The target is an HNH domain-containing protein from Lactobacillus, and the sequence used here may be only one domain of it. HNH domains are best known from nucleases, enzymes that cut DNA.

Target sequence: MTDDKNFYSHGEWTRVKNGRINYDKKTCQVCGRKYKETNKFNVDHIIMRKLLQEDQWYDKTNLWTLCTCCNGIKQSLEHIFNDNQLQTITKSQWIKLIRNNKNYCKAKCQH

The binder is a nanobody, a single antibody domain that grips mainly through three loops, CDR1, CDR2 and CDR3.

Starting design: QVQLQESGGGLVQPGGSLRLSCAASGLTSDIYMTSWYRQAPGKERELVATTQSFDDKLQYADSVKGRFTISRDNAKNTVSLQMNSLKPEDTAVYYCNLIAFSRSGGRSYWGQGTQVTVSS

Folding the sequences together gives this model.
């Protein structure tokens, strides 16, 4: 399995990431916040990359653009679930989960 | 202290039915996800059925689809698994799992398990 550091620093991922941010119109898909700068975003795998086979890593239906705050909340929430549960959580459910958990992370997310 | 108690397991002949129940006590948090898992001897624990609060989406393992039904009784704060048309391959310890959120964050809770044996 490719190490996360190698995957996310690879040139192919950088092109996919930047393209996805523009496709999502530089808008966080959870909170709707817009930024001019692409470094305000991460492109997230809705189902974590480590749970996917290599031919699924660039599947557009499993990618979305999140602001740094919402991305951080999702990463924290992922630790609560086991691998089987993580594969059942849809995009719409992640939106609700992240929004419902902003209150204990207020200092991390200025909206 | 949150505790989960499974019940309803036992010995049943092939083709029979059982209804498992999972009761949560001491829970003061909002339940997000309720799941049933099972583990046969020498095998890894596998997901059987899941229900989620936000959209009432139900998910089942392919091996139990059409035979098992997960349901939730909010008045009794219980989750059930109706198991019909049981096969010897369904023999396992069945575990209840809850994911619940409070102001301090989310937590995963597990029951101790209940044995289901399908045998002539």
């Amino acid at each position: 399995m490719t190490d996360d550091k190698n995957f996310y620093s690879h040139g192919e991922w950088t092109r996919v990431k930047n393209g996805r941010i523009n496709y999502d119109k530089k808008t966080c898909q959870v909170c709707g916040r817009k930024y001019k700068e692409t470094n305000k975003f991460n492109v997230d795998h809705i189902i974590m990359r480590k749970l996917l086979q290599e031919d699924q890593w660039y599947d557009k239906t499993n990618l979305w653009t999140l602001c740094t705050c919402c991305n951080g909340i999702k990463q924290s929430l992922e630790h609560i679930f086991n691998d089987n549960q993580l594969q059942t959580i849809t995009k719409s459910q992640w939106i609700k989960l992240i929004r419902n958990n902003k209150n204990y992370c207020k200092a991390k997310c200025q909206h | 202290q949150v505790q989960l108690q499974e019940s309803g397991g036992g010995l049943v002949q092939p083709g029979g039915s059982l209804r498992l129940s999972c009761a949560a006590s001491g829970l003061t948090s909002d339940i997000y996800m309720t799941s049933w898992y099972r583990q046969a001897p020498g095998k890894e624990r596998e997901l059987v059925a899941t229900t989620q609060s936000f959209d009432d989406k139900l998910q089942y393992a392919d091996s139990v689809k059409g035979r098992f039904t997960i349901s939730r009784d909010n008045a009794k704060n219980t989750v059930s698994l109706q198991m019909n048309s049981l096969k010897p391959e369904d023999t396992a310890v069945y575990y209840c799992n809850l994911i619940a959120f409070s102001r301090s964050g989310g937590r995963s809770y597990w029951g101790q398990g209940t044995q289901v044996t399908v045998s002539s």

Everything said here about structure or binding was computed; none of it was measured. Residues are numbered sequentially along each chain, not by an antibody scheme.

The site combines helix and loop. Leu77, Ile80, Phe81 and Leu97 of the target offer a greasy surface, ringed by polar residues such as Asn82, Gln85, Thr88 and Gln93, with the positive charge of Lys96 nearby. In the starting model, binder Ile99 and Phe101 (CDR3) covered the greasy part, while Gln52, Asp55 and Gln59 (CDR2) hydrogen-bonded along the polar edge. Each mutant below was built from the current lead, and replaced it only if it was predicted to bind better.

The first mutant carried Asp55 to Phe in CDR2 and Phe101 to Leu in CDR3. Against the current lead, it was predicted to lose on affinity. Asp55 had hydrogen-bonded to target Gln93, and Phe101 had packed against Leu77, Ile80, Leu97 and Asn101. The mutant's pose was too uncertain to read new contacts from, but Phe cannot replace the charged group of Asp, which may be part of the cost.

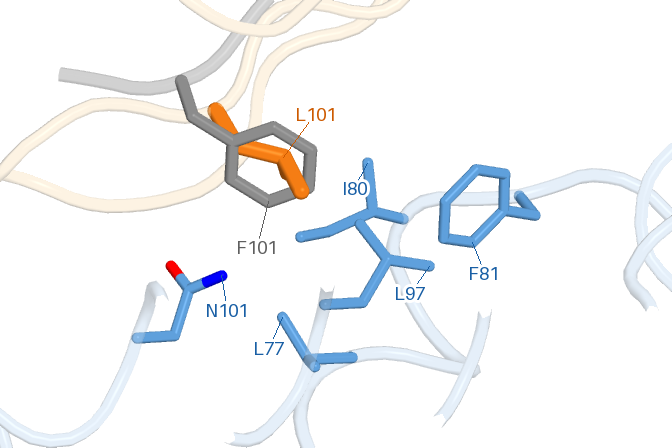
Phe101 to Leu, with the old side chain in gray, the new one in orange and target residues Leu77, Ile80, Phe81, Leu97 and Asn101 in blue; the mutant is laid onto the earlier design's pose. Each close-up shows one of several predicted models, with close polar atoms joined by dashes; the text goes by what most predictions agree on, which may be fewer bonds.

Next came a single mutation in CDR3, Gly105 to Leu. The mutant behaved in the predictions as a compromised binder. Gly105 had only grazed target Tyr104, and the mutant's placement was not reliable, so the contacts leave the result unexplained.

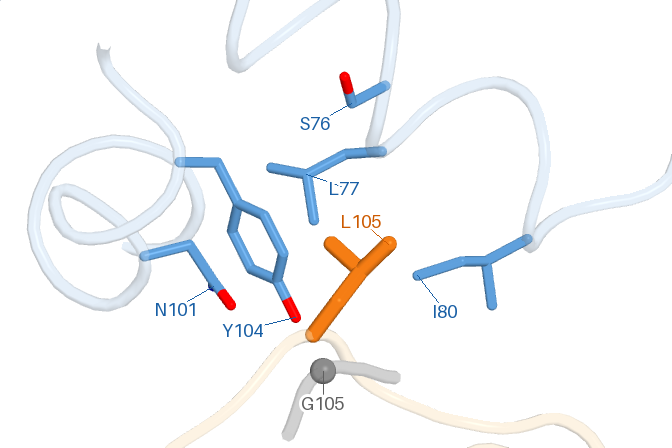
Gly105 to Leu, shown with target residues Ser76, Leu77, Ile80, Asn101 and Tyr104.

Two CDR3 mutations were then paired, Ile99 to Met and Phe101 to Gly. This mutant was predicted to lose affinity for the target. Ile99 had packed on Phe81, Ile80 and Gln85, beside the Phe101 contacts already described. No trustworthy pose emerged, but Gly has no side chain with which to cover a greasy surface, a likely part of the loss.

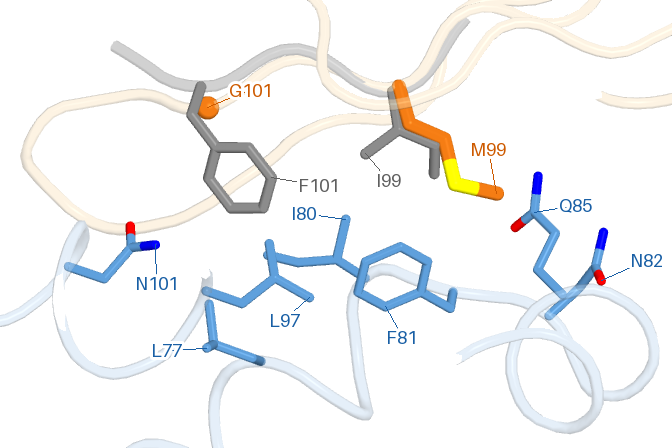
Ile99 to Met and Phe101 to Gly, laid onto the earlier design's pose, with target residues Leu77, Ile80, Phe81, Asn82, Gln85, Leu97 and Asn101.

Another pair joined Lys57 to Gly in CDR2 with Phe101 to Tyr in CDR3. Its predicted status was affinity diminished versus the current lead. Lys57 had made only passing contact with target Thr90, whereas Phe101 sat in the greasy patch. Tyr keeps the aromatic ring but adds a polar hydroxyl, which may suit that patch less well; with the modelled pose unclear, neither mutation can be singled out.

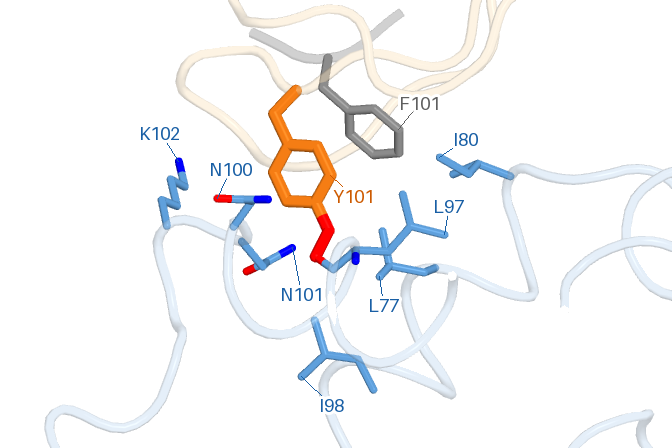
Phe101 to Tyr, shown with target residues Leu77, Ile80, Leu97, Ile98, Asn100, Asn101 and Lys102.

Two CDR2 positions changed next, Phe54 to Gln and Gln59 to Leu. Seemingly, this mutant's predicted affinity was about the same as the current lead's, so the lead stayed. Phe54 had packed on Lys96 and Leu97, but Gln54 only brushed Lys96. Gln59 had hydrogen-bonded to the backbone of Thr88, while Leu59 merely came near Asn84. On paper these are losses, and the contacts do not show what made up for them.

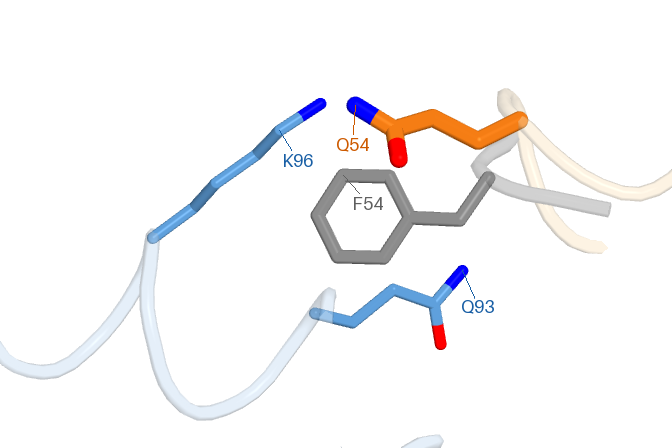
Phe54 to Gln, with the old binder laid onto the new pose, beside target residues Gln93 and Lys96.

CDR2 changed again with Gln52 to Phe and Leu58 to Lys. Against the current lead, this mutant was predicted to win on affinity, and both mutations were carried forward. Gln52 had hydrogen-bonded to Thr88 and Gln93; Phe52 packed on Gln93 and Leu97 instead. An aromatic ring probably uses the greasy face of Leu97 better than an amide does. Residue 58 had no steady contact before or after, so its share is unknown.

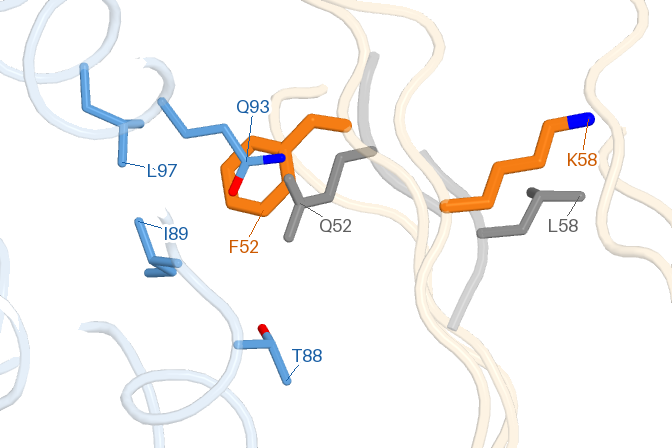
Gln52 to Phe and Leu58 to Lys, shown with target residues Thr88, Ile89, Gln93 and Leu97.

The next mutant combined Ser35 to Thr in CDR1 with Phe52 to Trp and Gln59 to Leu in CDR2. It behaved as a much improved binder in the predictions, and all three mutations joined the lead. Thr35 hydrogen-bonded to Gln85, which Ser35 had only skimmed. Trp52 kept Gln93 and Leu97 and added Phe81 and Ile89. Leu59 gave up the hydrogen bond to Thr88 but still packed on it. The larger aromatic surface of Trp plausibly helped, though the three effects were never separated.

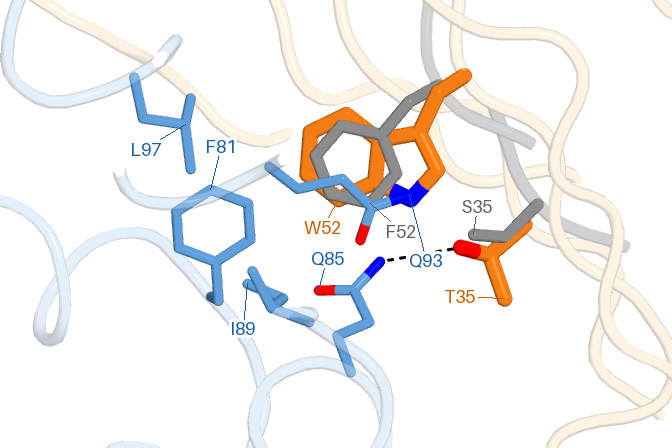
Ser35 to Thr and Phe52 to Trp, shown with target residues Phe81, Gln85, Ile89, Gln93 and Leu97.

A single CDR2 mutation followed, Lys57 to Ile. This mutant was predicted to gain a great deal of affinity for the target, and Ile57 was carried forward. Both side chains packed on Thr90, but Ile does so without a charge that must be kept solvated, a plausible advantage. Elsewhere, binder Ile31 in CDR1 now packed on Lys96 and Asn100, while Tyr32 let go of Leu97 and Asn100.

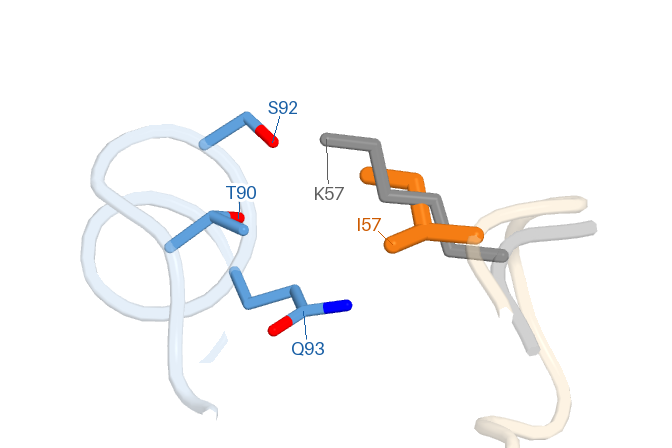
Lys57 to Ile, shown with target residues Thr90, Ser92 and Gln93.

The same position was tested alone again, Ile57 to Asn. Its predicted status was affinity far below the current lead's. Asn57 lost the packing on Thr90 and just brushed Gln93, and Ile31 came away from Lys96 and Asn100. A small polar amide probably cannot replace the greasy bulk of Ile here.

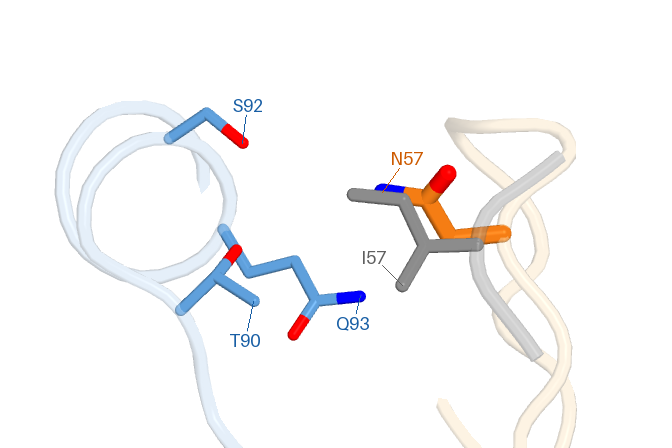
Ile57 to Asn, shown with target residues Thr90, Ser92 and Gln93.

Three loops changed together in Thr35 to Ser, Ile57 to Pro and Ser104 to Val. Seemingly, the mutant's predicted affinity was much lower than the current lead's. Ser35 lost the hydrogen bond to Gln85, Pro57 lost Thr90, and Val104 lost the packing on Lys102 that Ser104 had made. The whole binder also shifted in the model, so the blame cannot be divided.

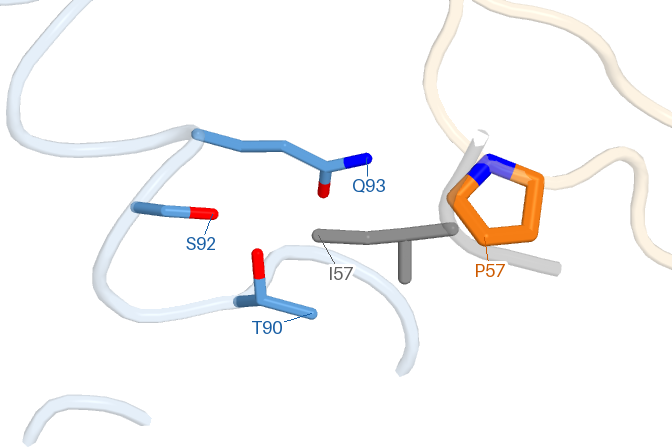
Ile57 to Pro, shown with target residues Thr90, Ser92 and Gln93.

Phe54 to Thr in CDR2 was paired with Gly106 to Phe in CDR3. Against the current lead, this mutant was predicted to lose heavily on affinity. Phe54 had packed on Gln93 and Lys96; Thr54 kept Lys96, partly through a backbone hydrogen bond, but lost Gln93. Phe106 gained broad packing on Leu77, Leu97, Asn100 and Asn101, yet Ile31 lost its contacts. More contact in one place evidently did not guarantee a better prediction.

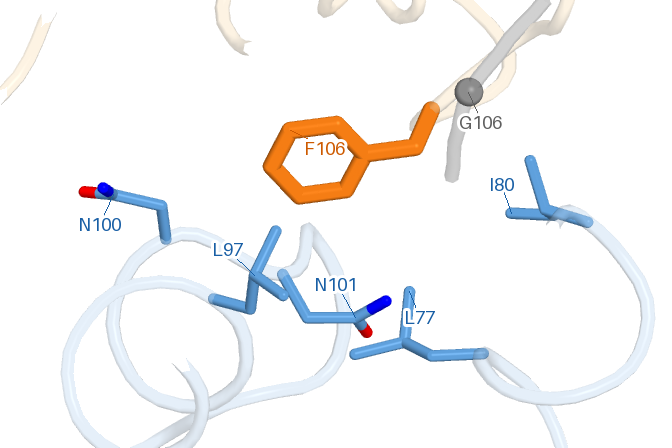
Gly106 to Phe, shown with target residues Leu77, Ile80, Leu97, Asn100 and Asn101.

Gly105 in CDR3 was then mutated alone, to Glu. The mutant behaved as a compromised binder in the predictions. Gly105 had lain lightly against Leu77, Ile80 and Asn101, while Glu105 only touched target Tyr104. Since Leu also fared worse here, added size may matter more than charge.

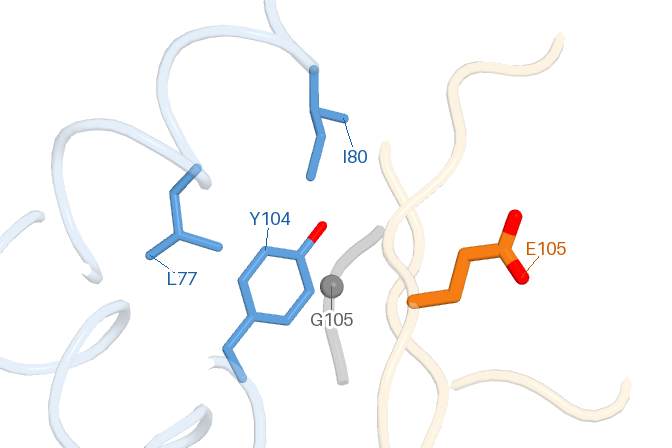
Gly105 to Glu, shown with target residues Leu77, Ile80 and Tyr104.

Thr35 to Ser in CDR1 was next combined with Lys58 to Thr in CDR2. This mutant was predicted to lose much of its affinity for the target. Ser35 again failed to hold the hydrogen bond to Gln85. Residue 58 touched nothing steadily in either form, which points towards position 35 without proving it. Ser still has a hydroxyl, so the missing methyl group may be what matters.

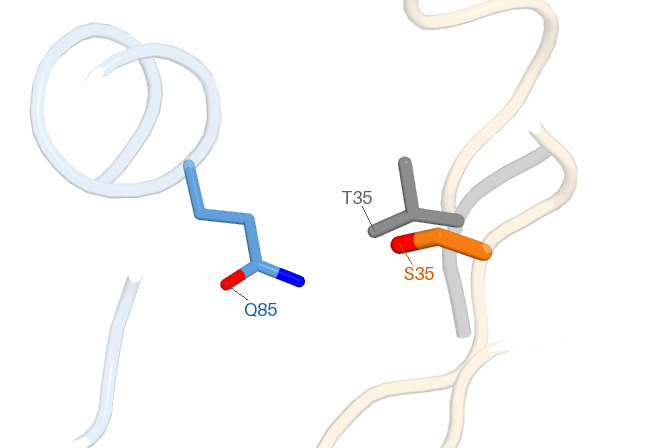
Thr35 to Ser, shown with target residue Gln85.

Phe54 to Pro and Ile57 to Val in CDR2 came with Ser102 to Gly in CDR3. The predicted status was affinity greatly diminished versus the current lead. Pro54 lost Gln93 and Lys96, Val57 slipped from Thr90, and Gly102 lost the backbone hydrogen bond that residue 102 had made to Asn100. A new salt bridge from binder Asp55 to Lys96 did not offset these losses.

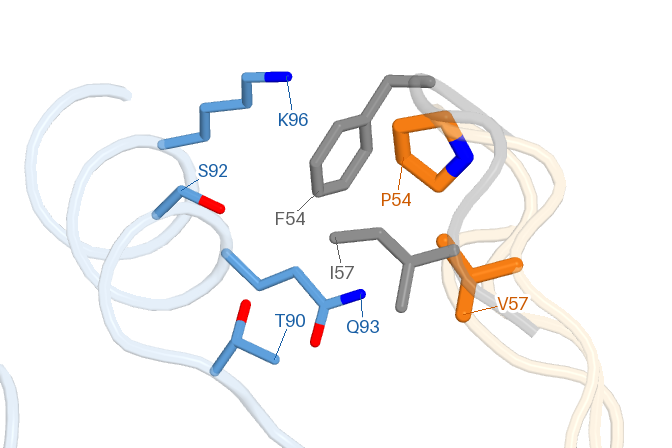
Phe54 to Pro and Ile57 to Val, shown with target residues Thr90, Ser92, Gln93 and Lys96.

Two neighbors in CDR3 changed next, Phe101 to Glu and Ser102 to Phe. Seemingly, the mutant's predicted affinity was lower than the current lead's. Phe101 had packed on Phe81 and Leu97, but Glu101 only grazed Asn100, and Phe102 lost the backbone hydrogen bond to Asn100. Tyr32 gained hydrogen bonds to Asn100 and Asn101. A negative charge is a poor match for a greasy patch, a probable contributor.

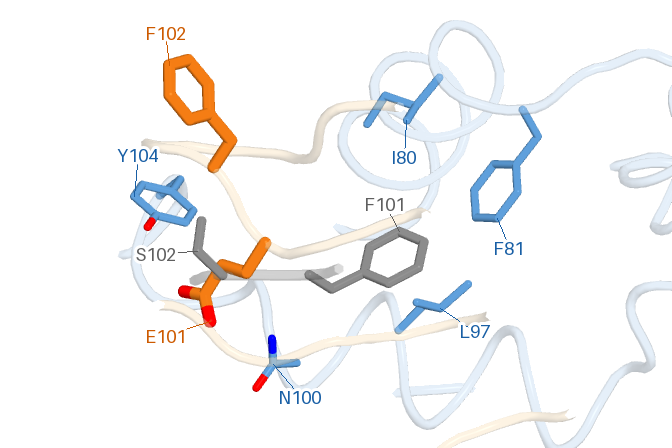
Phe101 to Glu and Ser102 to Phe, shown with target residues Ile80, Phe81, Leu97, Asn100 and Tyr104.

Three CDR2 mutations were combined in Thr50 to Lys, Phe54 to Ala and Ile57 to Val. Against the current lead, the mutant was predicted to lose by a wide margin. Lys50 kept its packing on Thr88 and added hydrogen bonds to it. Ala54, however, kept only a backbone hydrogen bond to Lys96, Val57 lost Thr90, and Trp52 let go of Phe81. Lost greasy and aromatic surface probably outweighed the new polar contacts.

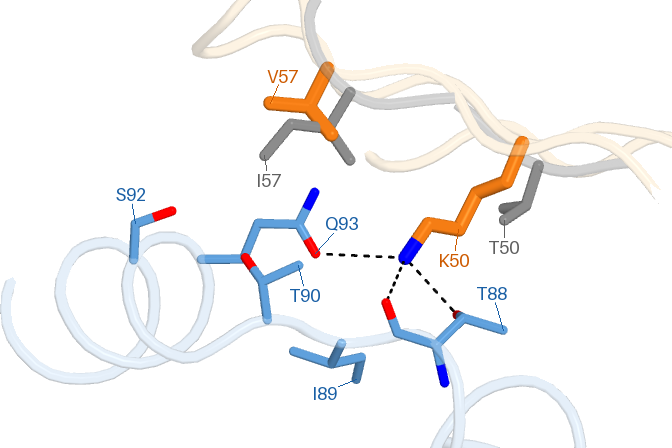
Thr50 to Lys and Ile57 to Val, shown with target residues Thr88, Ile89, Thr90, Ser92 and Gln93.

In CDR3, Ser102 to His, Ser104 to Leu and Gly106 to Ile were tried together. The mutant behaved as a compromised binder in the predictions. Ile106 packed on Ile80, a gain, but the backbone hydrogen bond to Asn100 and the packing on Lys102 both vanished, along with Ile31's contacts. The three effects cannot be separated.

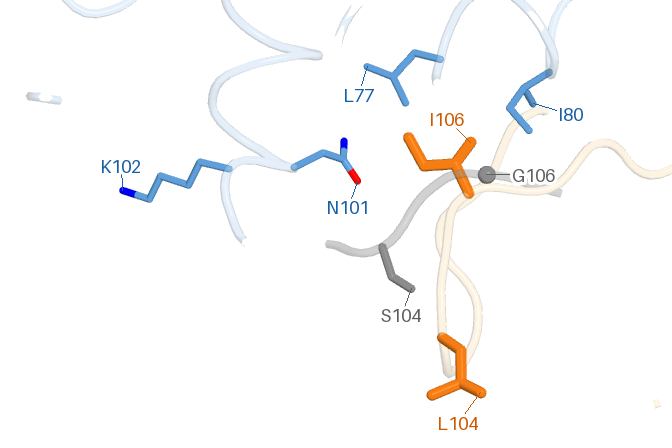
Ser104 to Leu and Gly106 to Ile, shown with target residues Leu77, Ile80, Asn101 and Lys102.

Trp52 to Ile and Ile57 to Leu, both in CDR2, formed another pair. The mutant was predicted to lose a great deal of affinity. Trp52 had packed on Phe81, Ile89, Gln93 and Leu97 and hydrogen-bonded to Gln93, whereas Ile has neither an aromatic ring nor a polar group to replace it. That fits the loss, though the new pose was too poorly defined to confirm it.

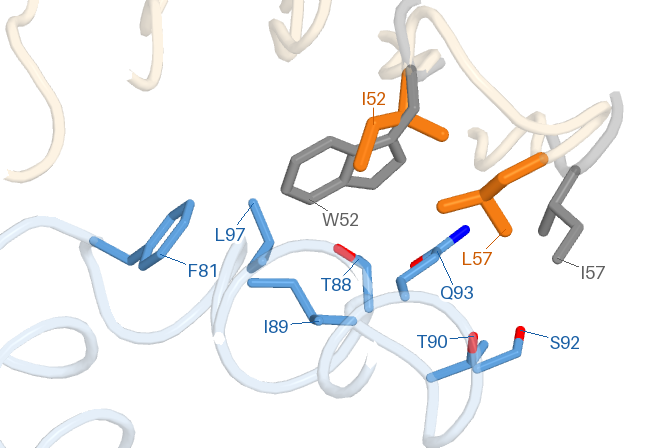
Trp52 to Ile and Ile57 to Leu, shown with target residues Phe81, Thr88, Ile89, Thr90, Ser92, Gln93 and Leu97.

Phe54 to Leu in CDR2 was joined by Phe101 to Tyr and Ser102 to Thr in CDR3. The predicted status was affinity far below the current lead's. Leu54 packed on Lys96 and Leu97 but lost Gln93. Tyr101 moved from Phe81 and Leu97 to Asn101 and Tyr104 of the target, and Thr102 lost the hydrogen bond to Asn100. The hydroxyl on Tyr may again have been unwelcome in the greasy patch.

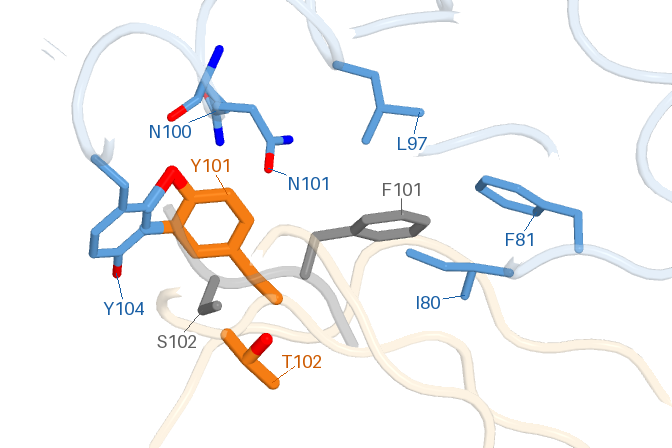
Phe101 to Tyr and Ser102 to Thr, shown with target residues Ile80, Phe81, Leu97, Asn100, Asn101 and Tyr104.

The best design overall was therefore the lead completed by Lys57 to Ile. It differs from the start by Ser35 to Thr, Gln52 to Trp, Lys57 to Ile, Leu58 to Lys and Gln59 to Leu, and is predicted to bind far better.

Final design: QVQLQESGGGLVQPGGSLRLSCAASGLTSDIYMTTWYRQAPGKERELVATTWSFDDIKLYADSVKGRFTISRDNAKNTVSLQMNSLKPEDTAVYYCNLIAFSRSGGRSYWGQGTQVTVSS

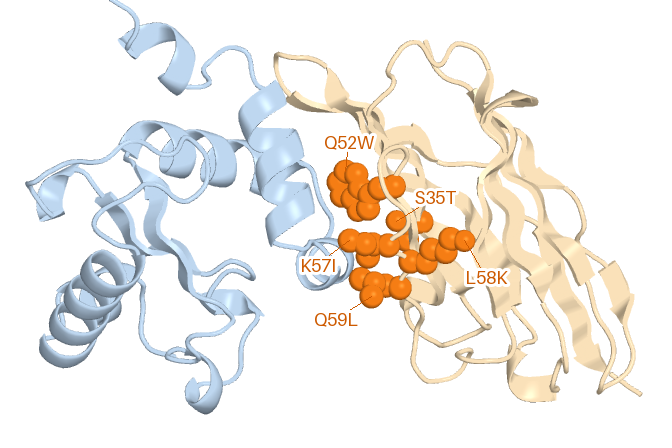
The whole final complex, with the target in pale blue, the binder in pale orange and the side chains that differ from the start as orange spheres.

What does this target want from a binder? The predictions favor a broad aromatic at position 52, spread over Phe81, Ile89, Gln93 and Leu97: Phe and then Trp each arrived in an improved mutant, though never alone. The clearest evidence is at position 57, where Ile beat Lys and Asn lost badly, both as single mutations. Gly, Pro, Val and Leu also fared poorly there, but always in company.

Position 101 favors Phe against the greasy patch; Leu, Gly, Tyr and Glu all sat in weaker mutants, again with partners. Phe54 also looks worth keeping in the final design, although Gln was tolerated in an earlier one. Thr35 is favored for its hydrogen bond to Gln85, and Leu59 is at least compatible with good predicted binding.

Around the rim, the predictions favor leaving Gly105 without a side chain, since Leu and Glu each lost alone. They also advise caution at Ser102, Ser104 and Gly106, where every replacement came in a losing combination. Above all, avoid putting polar or charged groups where the target is greasy, and do not assume that a new contact will pay for one lost elsewhere.